The target is a DUF86 domain-containing protein from Bacteria candidate phyla.

Target sequence: MKAAKKDYGVYLHDIVSAIGKIRAYTKESRDLFFKDEKTQDAVIRQFSIVGEAAAKLPSSMKGQYAEIPWKQIIGMRNIIVHDYSEIDLTTIWDTIEKGLPVLEKTVVAMLKNLSK

Starting nanobody, numbered sequentially along the chain: QVQLVESGGGLVQAGGSLRLSCAASGNLSNVYVMGWYRQTPGSQRELVATIEADGGRFAGNTNYVDSVKGRFTISGDNAKNTVYLQMSSLKPEDTAVYYCNLVKDGGRPWETEQYWGQGTQVTVSS

Every structure and outcome here is a prediction model's view of the interface, not a laboratory measurement.

What does P109H, in the nanobody's CDR3 loop, do to the starting design?

Result: The mutant scores about level with the parent in the prediction. Proline rests against target T91, whereas histidine only brushes T91 and T95. Framework residue N63 gains contact with target G63, which may offset the looser fit. The parent stays.

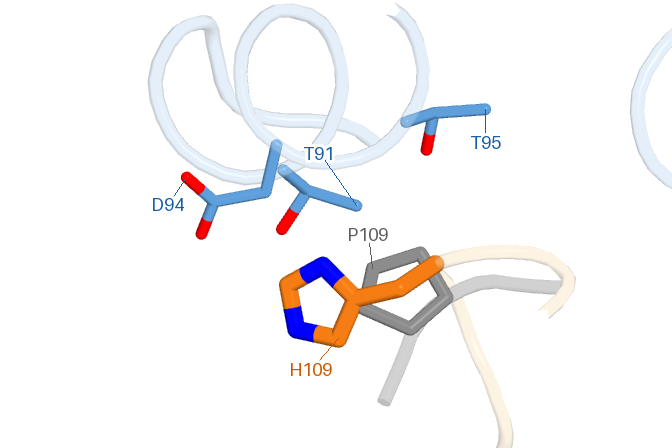
P109H near target T91, D94 and T95, with the old side chain gray, the new one orange and target residues blue. Each close-up shows one of several predicted models, with close polar atoms joined by dashes; some don't hold up in repeat predictions, and the text doesn't count them.

Does shortening a CDR3 acid with E111D matter?

Result: The model sees essentially no difference. Glutamate only grazes target P69, Q72 and K98, and aspartate grazes Q72 alone. Neither acid seems to contribute much, and E111 is retained.

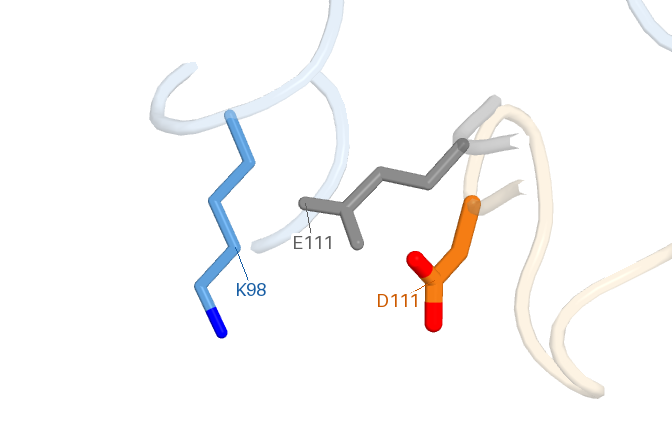
E111D shown with target K98.

What happens with R108H, also in CDR3?

Result: The mutant is more likely to bind, by the model. Arginine holds a positive charge close to the positive target K98, while histidine, shorter and mostly neutral, settles against that lysine. Relief of repulsion is the likely benefit. This mutant becomes the parent.

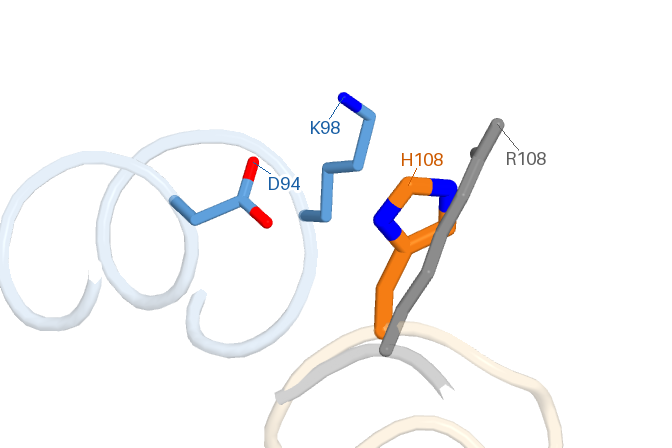
R108H with target D94 and K98.

How do the CDR3 substitutions V103N and E111T fare together?

Result: The pair comes out ahead in the prediction. Asparagine, like valine, only skims target A66 and E67, but threonine leans on target K98 where glutamate had no stable partner. Binder H108 also gains contact with target D94, and binder W110 with target V50. The loop appears better seated, though the credit cannot be divided. Both substitutions are carried forward.

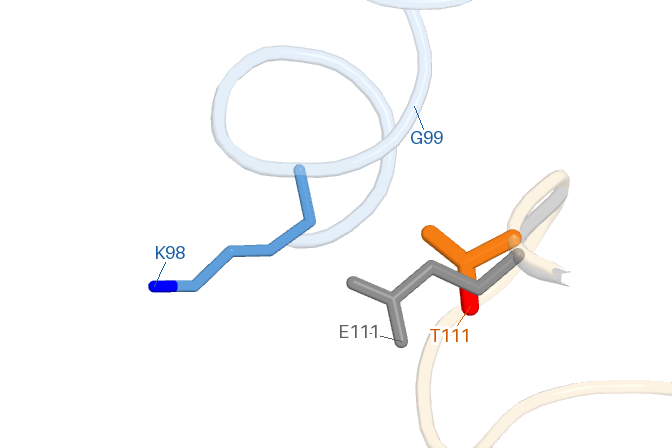
E111T with target K98 and G99.

What about D54G in CDR2 combined with P109T in CDR3?

Result: The mutant is less likely to bind, by the model. Position 54 has no lasting target contact either way. In this parent, proline lies against target D94 and T95, and threonine keeps only D94. Binder H108 loses its hydrogen bond to target D94 and its packing against D94 and K98. New hydrogen bonds, from binder D105 and the G107 backbone to target Q72 and from the H108 backbone to target T95, apparently do not compensate. Neither substitution is kept.

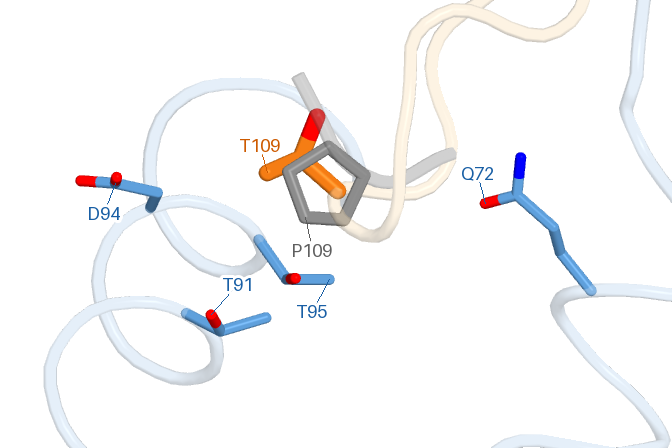
P109T with target Q72, T91, D94 and T95.

Is the answer different for D54Q with P109H?

Result: This mutant also scores below the parent in the prediction. Glutamine 54 finds no stable partner, histidine 109 keeps target D94 but not T95, and binder H108 trades contacts just as in the previous mutant. P109H was neutral earlier, so proline may matter mainly once H108 has contacts to preserve, although D54Q cannot be ruled out. The parent is unchanged.

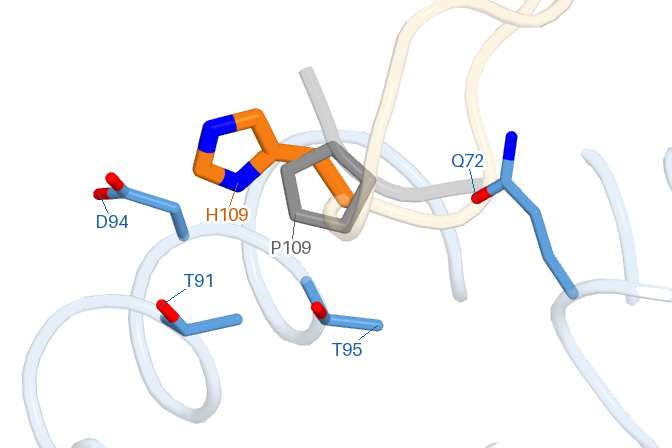
P109H with target Q72, T91, D94 and T95.

What if H108R restores the original arginine?

Result: The mutant comes out far behind in the prediction. Arginine still touches target K98, but brings like charges together and gives up histidine's hold on target D94. Binder P109, W110 and T111 lose contact with target T95, V50 and K98 respectively, suggesting that the disturbance spreads along the loop. H108 stays.

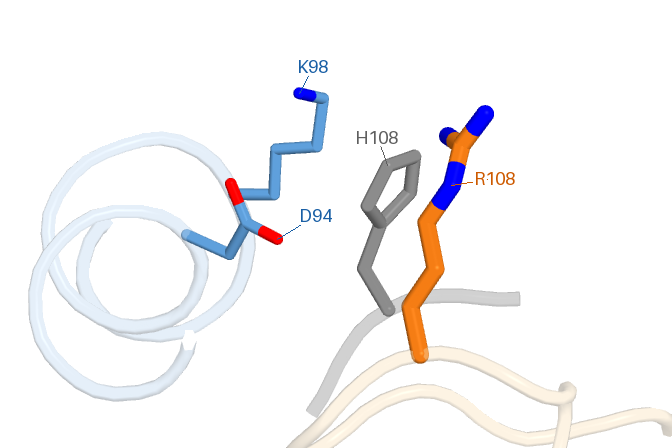
H108R with target D94 and K98.

How does the nanobody respond to Y32W in CDR1 plus T111F in CDR3?

Result: It is far less likely to bind, by the model, which cannot place it reliably on the target. In the parent, Y32 hydrogen-bonds to the backbone of target A66 and E67 and rests on P69, while T111 meets target K98. Both replacements are bulkier and may not fit, but either could be responsible. Both are dropped.

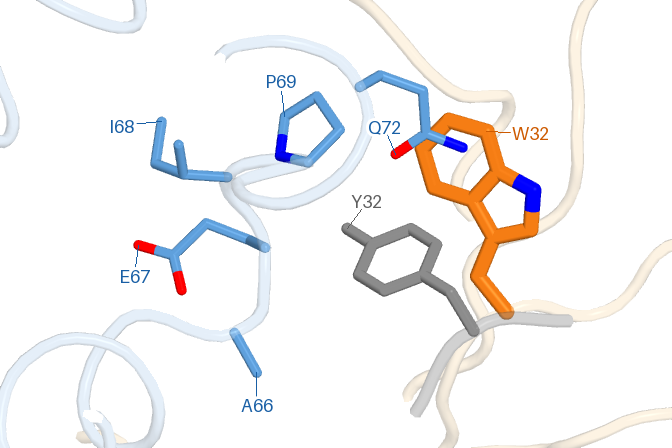
Y32W with target A66, E67, I68, P69 and Q72.

What follows from W110H, a change of ring in CDR3?

Result: The mutant scores far below the parent, with no trustworthy predicted docking. Tryptophan nestles among target F47, V50, Q72, I73, M76, T95, G99, L100 and L103, and its backbone hydrogen-bonds to Q72. Histidine is probably too small and polar to fill this largely hydrophobic pocket between helices. W110 remains.

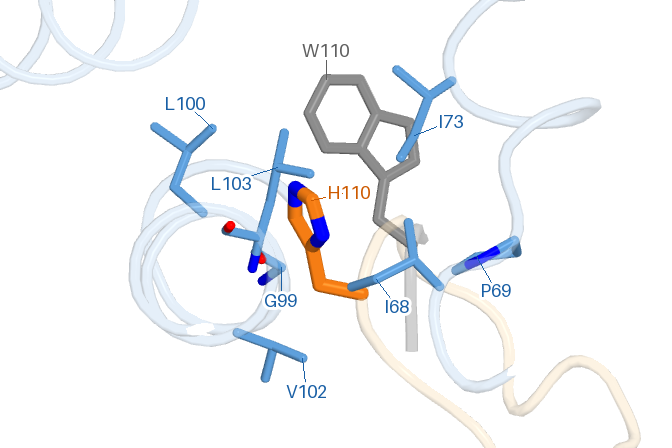
W110H, laid onto the earlier design's pose, with target I68, P69, I73, G99, L100, V102 and L103.

What does removing a hydroxyl from CDR1 with Y32F do?

Result: The mutant comes out far ahead in the prediction. Tyrosine's hydrogen bonds to the target backbone disappear, but the ring now lies along target E67, I68 and P69, and binder N63 gains a hydrogen bond to the backbone of target G63. Close ring packing seems worth more on this target loop than the hydroxyl's bonds. This is the new parent.

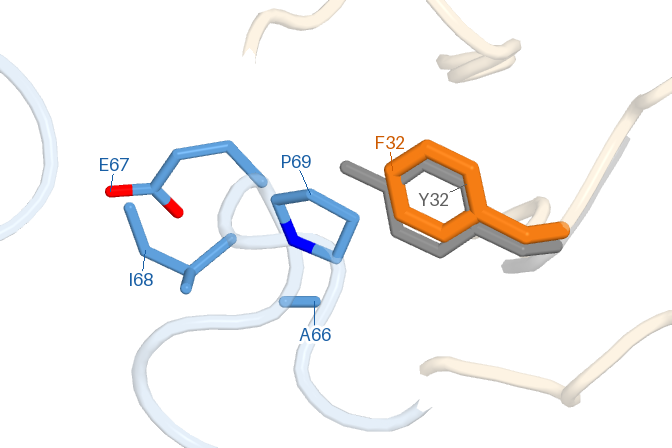
Y32F with target A66, E67, I68 and P69.

How does P109S fare on its own?

Result: The mutant is less likely to bind, by the model. Serine keeps target D94 and loses T95. Binder H108 again lets go of target D94 and K98, and the same alternative hydrogen bonds to target Q72 and T95 appear. Since position 54 is untouched, position 109 alone can cause this rearrangement, perhaps because proline's rigid ring holds H108 in place. Proline is retained.

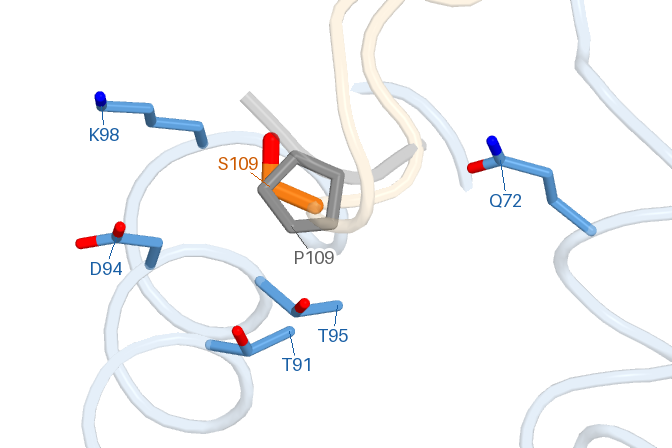
P109S with target Q72, T91, D94, T95 and K98.

Does the methyl group removed by T111S make a difference?

Result: The mutant scores far below the parent in the prediction. Serine leaves target K98 and only brushes Q72. Binder H108 and P109 both lose target D94, with P109 picking up T91. Threonine's branched side chain probably supports the loop by resting on the lysine, so it stays.

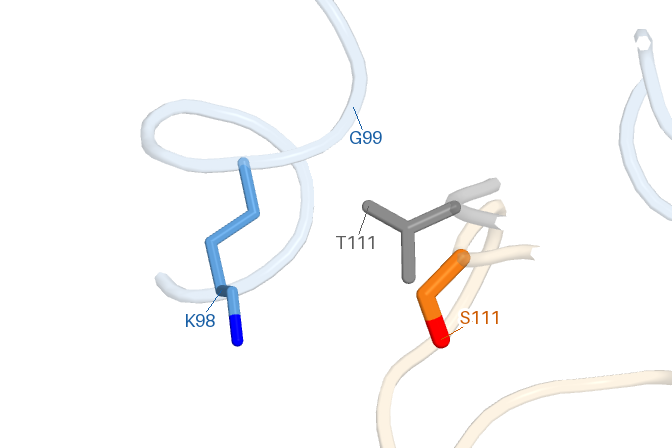
T111S with target K98 and G99.

What happens when N103V is paired with T111D in CDR3?

Result: The mutant is far less likely to bind, by the model. Valine sits closer against target E67 than asparagine does, but aspartate has no stable contact, even with the oppositely charged target K98. Binder H108 loses target D94 and W110 loses target V50, while binder D105 and T112 gain target Q72 and P69. The lost K98 contact echoes T111S, though valine may share the blame. Neither is kept.

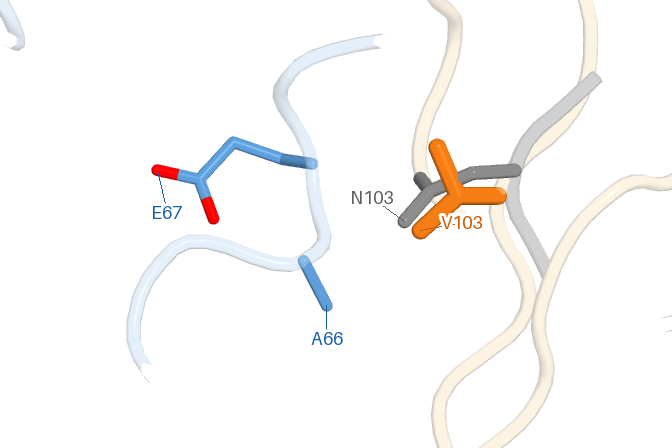
N103V with target A66 and E67.

What about two leucines in CDR3, P109L and T112L?

Result: The pair comes out far behind, and the model finds no dependable arrangement for the complex. The parent's proline contacts target D94 and T95, and its T112 hydrogen-bonds to the backbone of target E67. Leucine offers neither a backbone-restraining ring nor a hydroxyl, so either loss could matter. The parent stands.

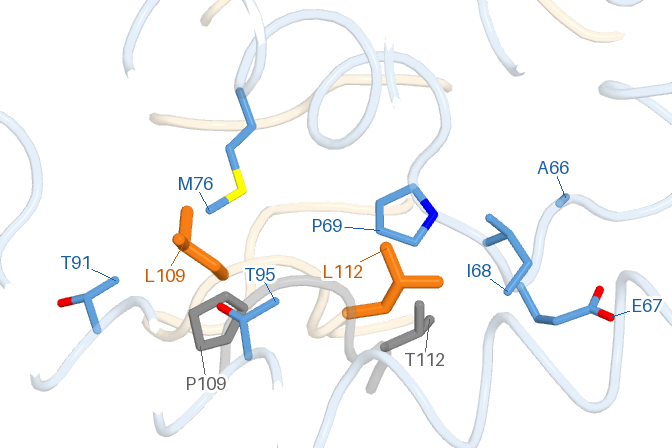
P109L and T112L with target A66, E67, I68, P69, M76, T91 and T95.

How do E52Y in CDR2 and N103T in CDR3 combine?

Result: The mutant scores far below the parent in the prediction. Glutamate forms a salt bridge with target K71, whereas uncharged tyrosine merely grazes target A66. Threonine 103 only skims target E67, and binder T112 gains contact with target P69. The missing charge pair is a plausible cause, but it is not tested alone. Both substitutions are discarded.

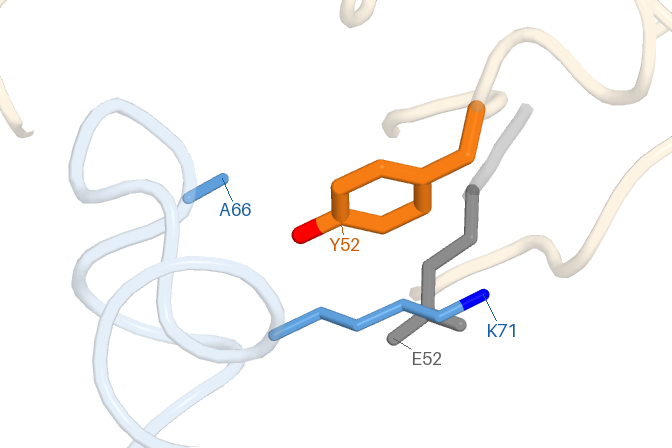
E52Y with target A66 and K71.

Does H108R behave differently now that the parent carries F32?

Result: It again comes out far behind in the prediction. Arginine loses histidine's hydrogen bond to target D94 and its packing against D94 and K98, leaving a positive charge beside the lysine. Binder W110 and T111 again lose target V50 and K98. Repulsion fits every comparison at this position, and histidine stays.

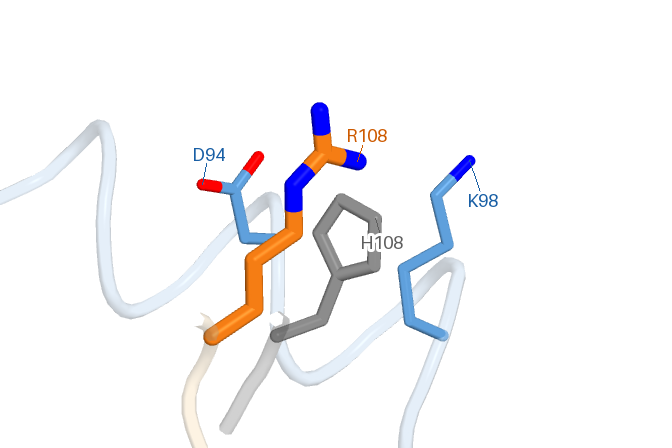
H108R with target D94 and K98.

What does a hydrophobic side chain do in the CDR3 substitution N103I?

Result: The mutant is less likely to bind, by the model. Isoleucine presses against target A66, which asparagine only skims, and binder T112 gains target P69. However, binder F32 loses target I68 and binder V33 loses target A66. Isoleucine may gain its contact at CDR1's expense. N103 is retained.

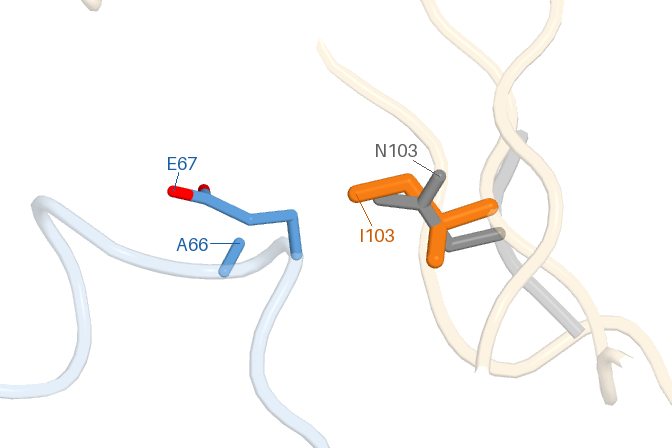
N103I with target A66 and E67.

What comes of enlarging two CDR1 residues with F32W and V33L?

Result: The mutant scores far below the parent in the prediction. Tryptophan keeps target I68 and P69 but loses E67, and leucine only brushes target A66, where valine sits snugly. Framework Y37 and L47 take over target G63 from binder N63, L47 also reaches target S60, and binder T111 leaves target K98. Added bulk from either substitution may shift the whole nanobody. Neither is kept.

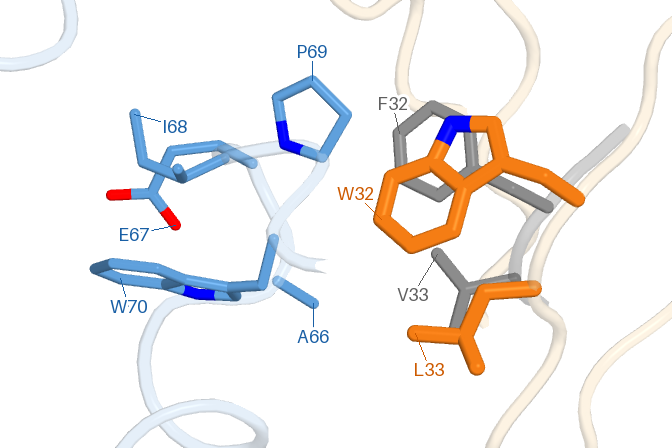
F32W and V33L with target A66, E67, I68, P69 and W70.

The best design overall is the parent carrying Y32F, V103N, R108H and E111T. It has a confidently predicted interface and is far more likely to bind than the starting nanobody, by the model.

Final sequence: QVQLVESGGGLVQAGGSLRLSCAASGNLSNVFVMGWYRQTPGSQRELVATIEADGGRFAGNTNYVDSVKGRFTISGDNAKNTVYLQMSSLKPEDTAVYYCNLNKDGGHPWTTEQYWGQGTQVTVSS

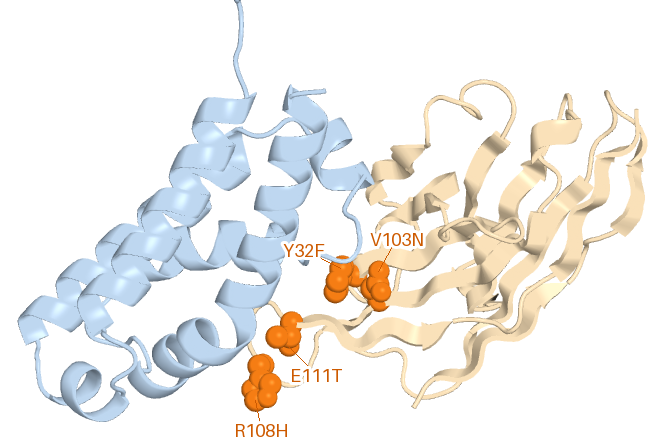
The whole final complex, with the target pale blue, the binder pale orange and side chains that differ from the start as orange spheres.

The predictions favor a binder anchored by tryptophan at 110 in the target's hydrophobic pocket. Around it, they favor histidine at 108 against target D94 and K98, proline at 109 against D94 and T95, and threonine at 111 against K98.

Along the target loop from A66 to P69, they favor phenylalanine at binder position 32, with asparagine rather than isoleucine at 103. They also support keeping the binder's V33 against target A66, E52 paired with target K71, and T112 bonded to the target E67 backbone, though these three are changed only alongside other residues. Framework N63 and Y64 add hydrogen bonds to target G63 and Q64.

By the model, the things to avoid are arginine at 108 beside target K98, a small polar ring at 110, serine at 111, replacing P109 once H108 is seated, and probably extra bulk in CDR1. New contacts tend not to help when they displace the ones that hold these loops in place.